# Redesigning a nanobody against an Enterococcus DUF3173 protein

The target is a DUF3173 domain-containing protein from Enterococcus, or possibly one domain of it. Its site spans helices and loops, mixing hydrophobic side chains with acidic groups and exposed backbone.

Target sequence: MLTISVDDLVKMGYPKQTAQNIYKQVRYNLVADGYNIYKNKQIRQVPTKAVEKVLGYSLSGDTEGEKNAQN

Starting binder, a 122-residue nanobody: QVQLVESGGGSVQPGESLRLSCQASGRADTLTYMAWYRQAPGKQRELVARIIADRFISYGDSAWGRFTISRDNTRNTVYLQMTSLNVEDTAVYYCNGRTHPLPGFPGAENYWGRGTQVTVSS

Predicted complex (target, then binder):
Amino acid sequence: MLTISVDDLVKMGYPKQTAQNIYKQVRYNLVADGYNIYKNKQIRQVPTKAVEKVLGYSLSGDTEGEKNAQN
Amino acid sequence: QVQLVESGGGSVQPGESLRLSCQASGRADTLTYMAWYRQAPGKQRELVARIIADRFISYGDSAWGRFTISRDNTRNTVYLQMTSLNVEDTAVYYCNGRTHPLPGFPGAENYWGRGTQVTVSS
């Protein structure tokens, strides 16, 4: 999956307000990085990698923080 | 409250396949993160595979290309299809379910099964 919506964040276990705040931060970061298409509030999906940057957590690939389960 | 019960373990020869099942009961629909871990004697428990929100799949280095995780929410069951097994895959395999992928997230719950033994030997 290359993009993530607010609903996807809710399905991951984030409360709705938190998911909305994460999504807004991701859009903000993308616009700040020069991706002006994300000024359009009709866009309801953002790149997964941009979300991972805000979360500090990988959704695919690198699982460094999961390699040794916490008991 | 959730209970996780693994099954499908057993003894096989190198190169053979096994499918593990993890049956979840109780409030299983709250488990947004499902994973398989394994622990060989004298080793730390390690991630084999996990699935988040029924969409985001990741594999541990030892499993990549050989194992497949899948989830059937109508049966509240998570599977691990293991192929091309070798002796180094011998371990107790544990099912893990969490209500959030971050274990320190406020209110997050974390559940473990008792494990199922997989033994690969000639």
């Amino acid at each position: 999956m290359l993009t993530i919506s607010v609903d996807d964040l809710v399905k991951m276990g984030y409360p709705k307000q938190t998911a909305q705040n994460i999504y807004k931060q991701v859009r903000y970061n993308l616009v700040a990085d020069g991706y002006n298409i994300y000024k359009n509030k009709q866009i309801r999906q953002v790149p997964t990698k941009a979300v991972e940057k805000v979360l500090g957590y990988s959704l695919s690939g690198d699982t460094e923080g999961e390699k040794n389960a916490q008991n | 409250q959730v209970q996780l019960v693994e099954s499908g373990g057993g003894s096989v020869q190198p190169g053979e396949s096994l499918r593990l099942s993890c049956q979840a009961s109780g409030r299983a629909d709250t488990l947004t993160y499902m994973a398989w871990y394994r622990q060989a004697p004298g080793k730390q428990r390690e991630l084999v595979a996990r699935i988040i929100a029924d969409r985001f799949i990741s594999y541990g280095d030892s499993a990549w290309g050989r194992f497949t995780i899948s989830r059937d929410n109508t049966r509240n069951t998570v599977y691990l299809q293991m192929t091309s097994l070798n002796v180094e895959d011998t371990a107790v395999y544990y099912c893990n379910g969490r209500t959030h992928p971050l274990p320190g997230f406020p209110g997050a719950e974390n559940y473990w099964g008792r494990g199922t033994q997989v033994t690969v030997s000639s």

The structures and binding effects described here, however plausible, are computed rather than measured. Numbering runs sequentially along each chain and follows no antibody scheme. Each round makes its replacements on the running best.

## Y33K, T99V and F105T

The binder's Y33, in CDR1, rests against target E66. In CDR3, T99 grazes target M12 and G13, while F105 lies on target Y14 and P15. True or false: these replacements strengthen binding?

False; predicted binding gets weaker. The variant has no reliable placement. Losing two aromatic rings may cost packing, but the three effects cannot be separated.

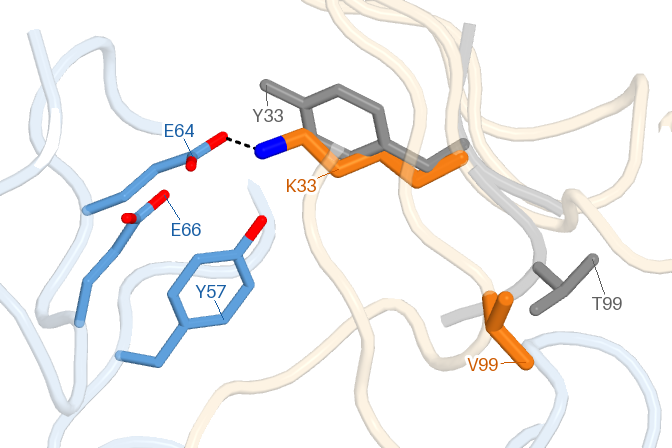
Y33K and T99V near target Y57, E64 and E66, with old side chains gray, new ones orange and target residues blue. Only one of the repeated predictions is pictured each time, with dashes for its possible hydrogen bonds; a bond that most other predictions lack is treated as absent in the text.

## R50W and A53D

In CDR2, R50 forms a salt bridge with target E66 and hydrogen-bonds to the backbone of target S58 and L59. Binder A53 touches target K11 and M12. How does this variant fare against the running best?

It is predicted to fare worse, and its position is uncertain. Removing a positive charge and adding a negative one plausibly suits this acidic site poorly.

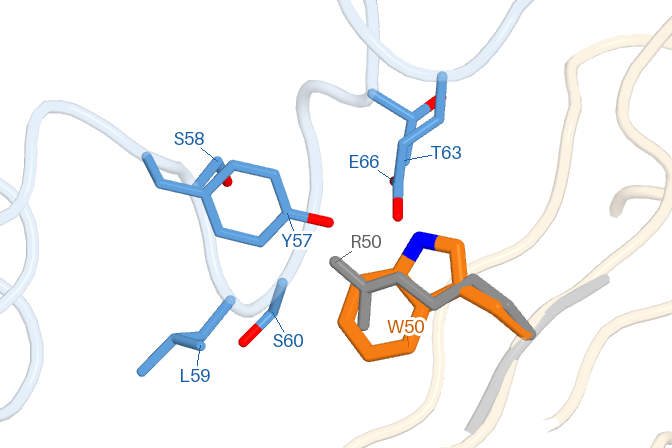
R50W overlaid on the earlier pose, near target S58, L59 and E66.

## F56L

The binder's F56, in CDR2, nestles against target M1, I4 and L59. What happens to predicted affinity with leucine here?

It falls. No dependable contacts emerge, but leucine is also hydrophobic, so the patch seems to need the ring's size or shape.

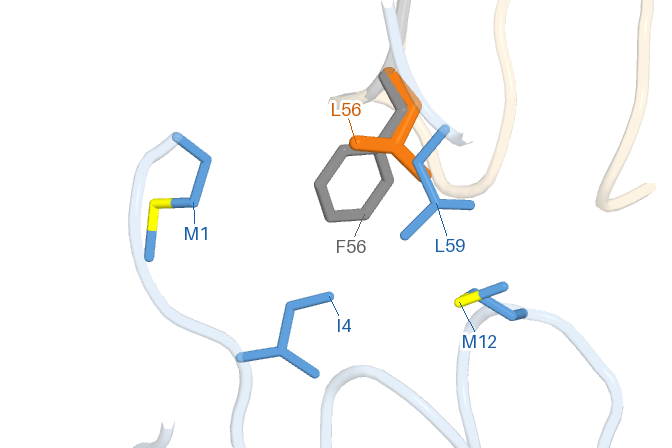
F56L overlaid on the earlier pose, beside target M1, I4, M12 and L59.

## Y33F and F56P

Binder Y33 leans on target E66, and binder F56 covers the hydrophobic patch around target I4. How does this pair change affinity?

It probably lowers it, and the complex is poorly defined. Proline removes the aromatic ring and constrains the backbone, making it a reasonable suspect, though it is not tested alone.

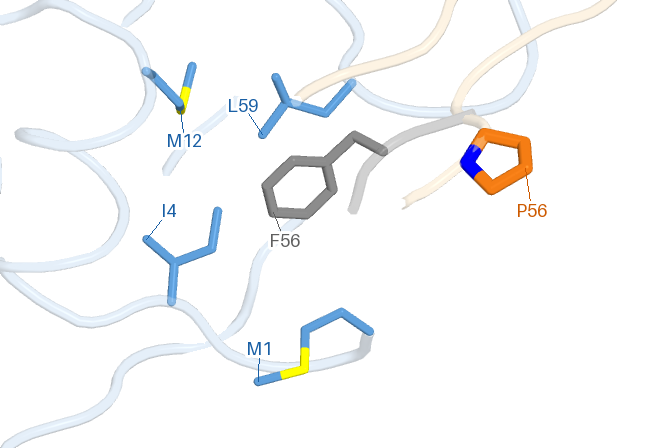
F56P superimposed on the earlier pose, with target M1, I4, M12 and L59.

## F56Y and F105L

Both binder rings lie on the target, F56 on M1, I4 and L59, and F105 on Y14 and P15. How does the variant compare with the running best?

It falls short in predicted affinity, with no clear binding geometry. A hydroxyl may be unwelcome in the first patch, or leucine may cover the second less well.

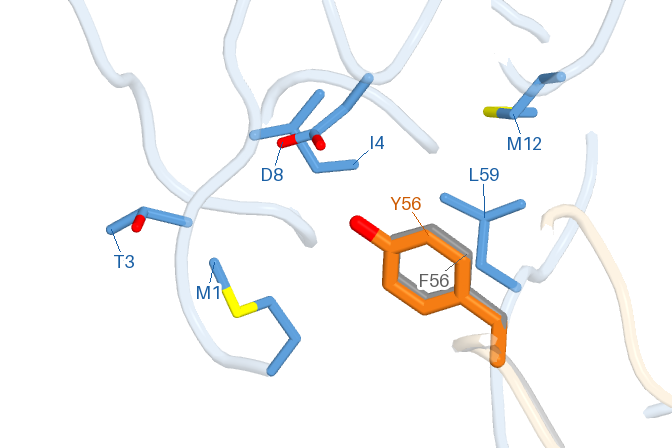
F56Y overlaid on the earlier pose, near target I4, D8, M12 and L59.

## S58A

The binder's S58, in CDR2, hydrogen-bonds to the backbone of target G61. Is alanine tolerated without loss of affinity?

Yes, and predicted affinity even improves, so S58A is carried forward. Alanine only brushes target G61 and T63, and contacts alone do not explain the gain. Perhaps the hydrogen bond did not repay the cost of stripping water from the hydroxyl.

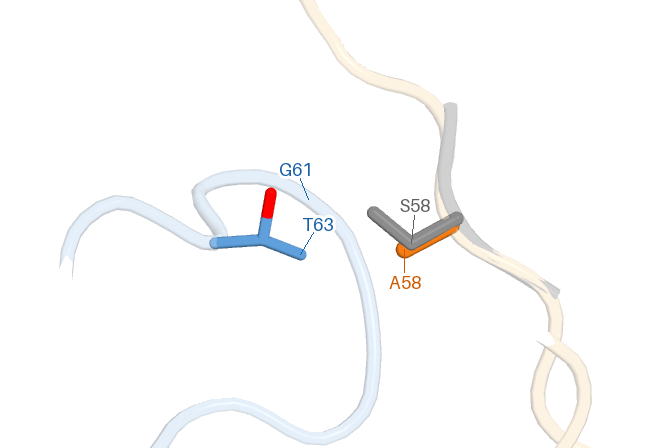
S58A beside target G61 and T63.

## T32S, R55K and L102K

In CDR1, T32 touches target M12 and hydrogen-bonds to its backbone. CDR2's R55 meets target M1 and forms a salt bridge with D8, while CDR3's L102 rests on target Y57. True or false: this trio strengthens binding?

False; predicted binding gets much weaker. Without a trustworthy structure, the loss cannot be assigned to any one replacement.

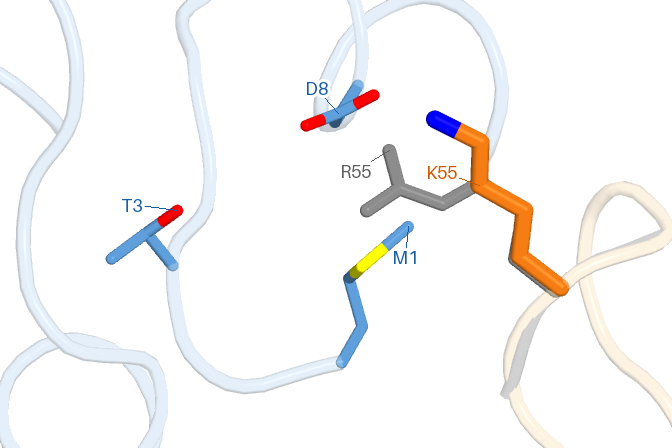
R55K overlaid on the earlier pose, near target M1, T3 and D8.

## R50T

Binder R50 pairs with target E66 and hydrogen-bonds to the backbone of target S58 and L59. How does threonine fare in its place?

It fares far worse in the prediction, which finds no convincing arrangement. Short and neutral, threonine presumably cannot reach the backbone or balance the acid as arginine does.

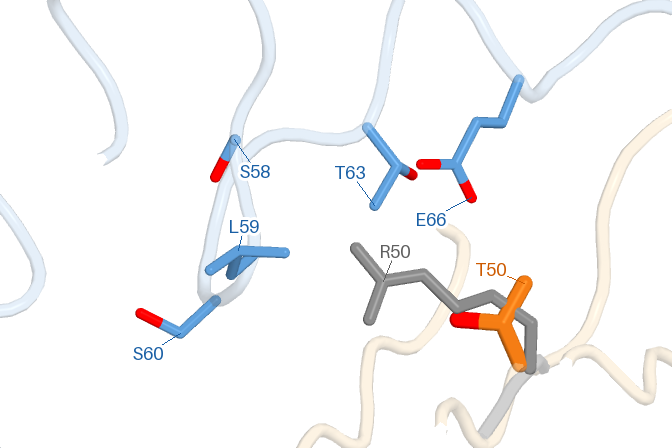
R50T superimposed on the earlier pose, with target S58, L59 and E66.

## F56V

Binder F56 still sits against target M1, I4 and L59. How does predicted affinity respond to valine?

It falls sharply, leaving the interface unresolved. Valine is small and branches close to the backbone, so it probably leaves much of the patch uncovered.

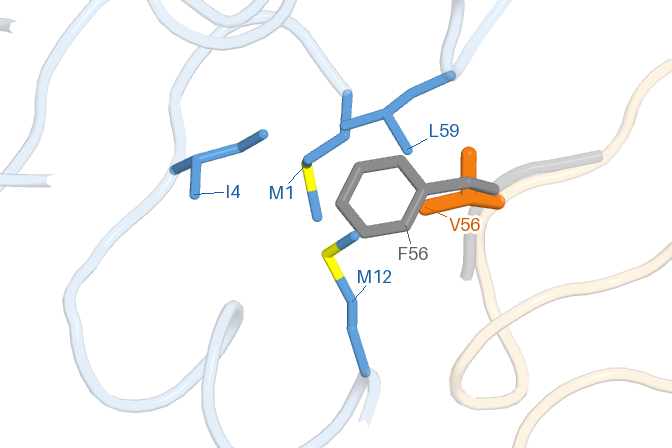
F56V overlaid on the earlier pose, beside target M1, I4, M12 and L59.

## T99S

The binder's T99 makes only glancing contact with target M12 and G13. How does serine change affinity?

It probably leaves it unchanged, and the running best keeps threonine. Serine makes the same light contacts, suggesting that the methyl group contributes little. Elsewhere, framework Y37 loses a hydrogen bond to the backbone of target E66, at no evident net cost.

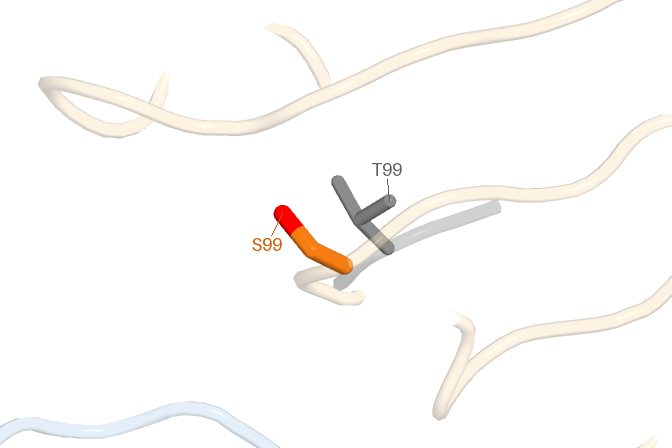
T99S, with no target residue close enough to draw.

## R55H and L102T

Binder R55 touches target M1 and pairs with D8, and binder L102 lies against target Y57. How does this variant compare with the running best?

Its computed affinity falls short, and its contacts cannot be read reliably. Histidine, shorter and mostly neutral, may give up the salt bridge, although threonine could also contribute.

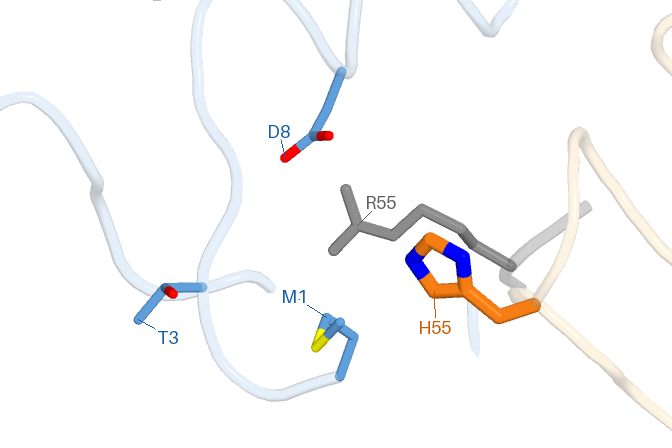
R55H overlaid on the earlier pose, near target M1, T3 and D8.

## P101L, L102K and G104D

In CDR3, P101 contacts target M12 and Y57, L102 also meets Y57, and G104 has no lasting partner. Are these replacements tolerated without loss of affinity?

Yes, predicted affinity even improves, and all three are kept. L101 lies against target M12, Y14 and Y57, and its backbone hydrogen-bonds to Y57 and to the backbone of M12. K102 retains the Y57 contact and adds a hydrogen bond to the backbone of target L55. D104 makes no steady contact.

Other binder residues adjust: T32 moves its hydrogen bond from the backbone of target M12 to that of K11, I52 shifts from target M12 to Y57, and R55 reaches the backbone of target T3. Framework L47 loses a backbone hydrogen bond with target K67.

Unlike proline, leucine has a backbone NH to donate, and lysine combines a greasy stem with a polar tip. Either could help, but the credit belongs to the set.

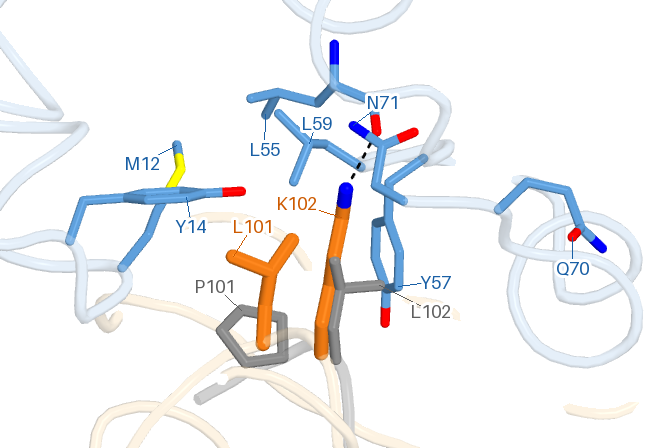
P101L and L102K among target M12, Y14, L55 and Y57.

## R55K and T99Y

Binder R55 now engages target D8 and the backbone of T3, while binder T99 skims target M12 and G13. True or false: this pair strengthens binding?

False; predicted binding gets far weaker, with no settled placement. Tyrosine may be too bulky for position 99, though this round cannot separate its effect from lysine's.

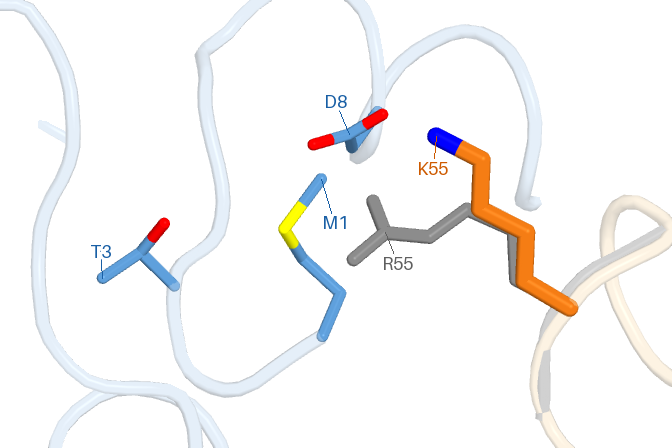
R55K superimposed on the earlier pose, with target M1, T3 and D8.

## T32L, I57F and D104H

Binder T32 touches target M12 and hydrogen-bonds to the backbone of K11. CDR2's I57 grazes target L59, S60 and G61, and binder D104 has no steady partner. How does this variant fare against the running best?

It is predicted to fare much worse, and no credible interface appears. Leucine lacks threonine's hydrogen-bonding hydroxyl, which is one possible cause; added bulk at position 57 is another.

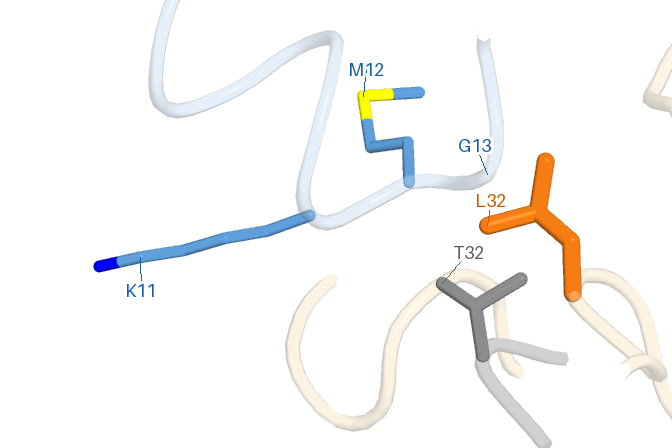
T32L beside target K11, M12 and G13.

## T32S and Y33F

In CDR1, T32 holds the backbone of target K11 and rests on M12, while Y33 now only brushes target Y57 and E66. What happens to predicted affinity?

It rises, and both replacements join the running best. S32 keeps threonine's contacts and adds a hydrogen bond to the backbone of target G13. F33 touches as lightly as tyrosine did, and binder I52 gains contact with target L59. The smaller serine may position its hydroxyl more freely, though neither replacement is isolated.

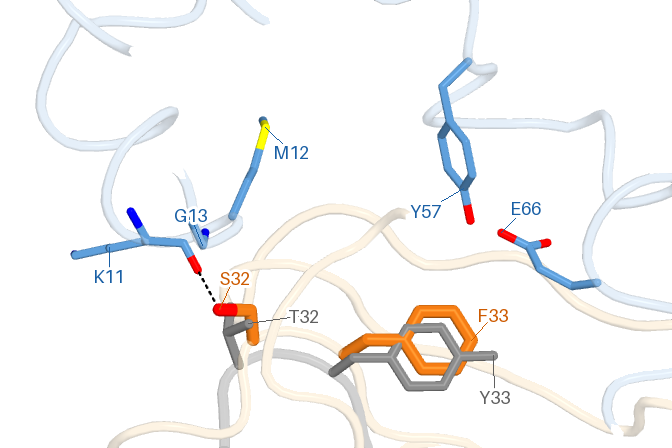
T32S and Y33F with target K11, M12, G13, Y57 and E66.

## M34L and R55K

CDR1's M34 has no persistent target contact. Binder R55 lies against target D8, forms a salt bridge with it and hydrogen-bonds to the backbone of target T3. How does this pair change affinity?

It probably raises it, and both are carried forward. K55 preserves the salt bridge and hydrogen bond and packs against target L2. L34 stays off the interface, so any effect is presumably indirect. R55K also appears in two much poorer variants, which suggests that those losses depend on the accompanying replacements or the surrounding sequence.

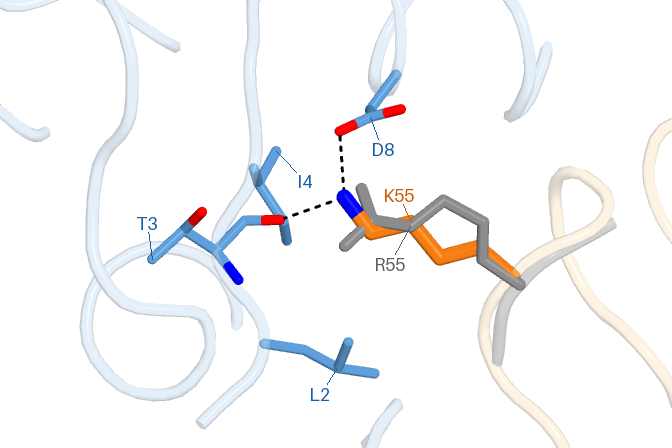
R55K beside target L2, T3, I4 and D8.

## Y59F and F105Q

CDR2's Y59 just reaches target T63, and binder F105 covers target Y14 and P15. How does this variant compare with the running best?

It falls far short in predicted affinity and cannot be placed with confidence. Polar glutamine is probably a poor substitute for a ring against tyrosine and proline, although Y59F may share the blame.

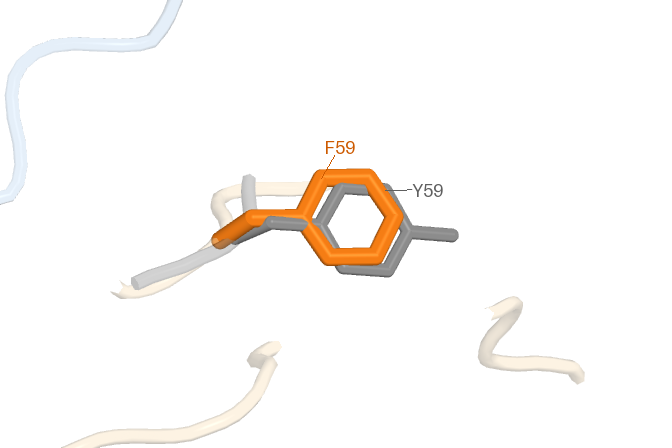
Y59F overlaid on the earlier pose, with no target residue near enough to draw.

## The final design and what the target wants

The best design comes from the M34L and R55K round and carries T32S, Y33F, M34L, R55K, S58A, P101L, L102K and G104D. It is predicted to be far better than the start, with a confidently modelled interface.

Final sequence: QVQLVESGGGSVQPGESLRLSCQASGRADTLSFLAWYRQAPGKQRELVARIIADKFIAYGDSAWGRFTISRDNTRNTVYLQMTSLNVEDTAVYYCNGRTHLKPDFPGAENYWGRGTQVTVSS

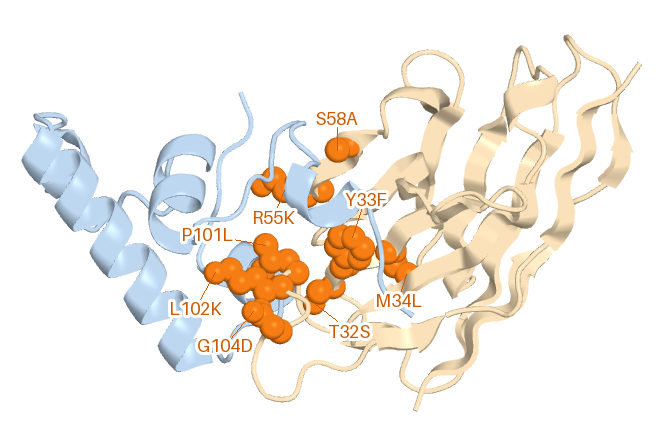
The whole final complex, with the target pale blue, the binder pale orange and side chains that differ from the start as orange spheres.

The predictions most clearly favor two CDR2 residues. Position 50 suits arginine, long and positive enough to join target E66 to nearby backbone. Position 56 suits phenylalanine, which finally lies against target L2, I4, M12, T48 and L59. Shrinking either is unfavorable even as a single change. Nearby, alanine is preferred to serine at 58, and a positive side chain at 55 keeps the pairing with target D8.

Evidence for the other loops comes mostly from combined replacements. It favors a small hydroxyl side chain at 32 for the target backbone at K11 and G13, an aromatic ring at 33, and leucine at 101 with lysine at 102 around target Y57. Binder H100 covers target G13 and Y14, and F105 covers Y14 and P15. Framework residues Y37, L47, D61 and W112 meet the target between T63 and A69, though their alternatives are untested.

The predictions argue against losing the positive charge at 50 or 55, replacing the phenylalanine at 56 or 105, or adding bulk at 32 or 99. Overall, they favor a binder that fits the hydrophobic patches closely, offers hydrogen bonds to exposed backbone, and meets target D8 and E66 with positive charges.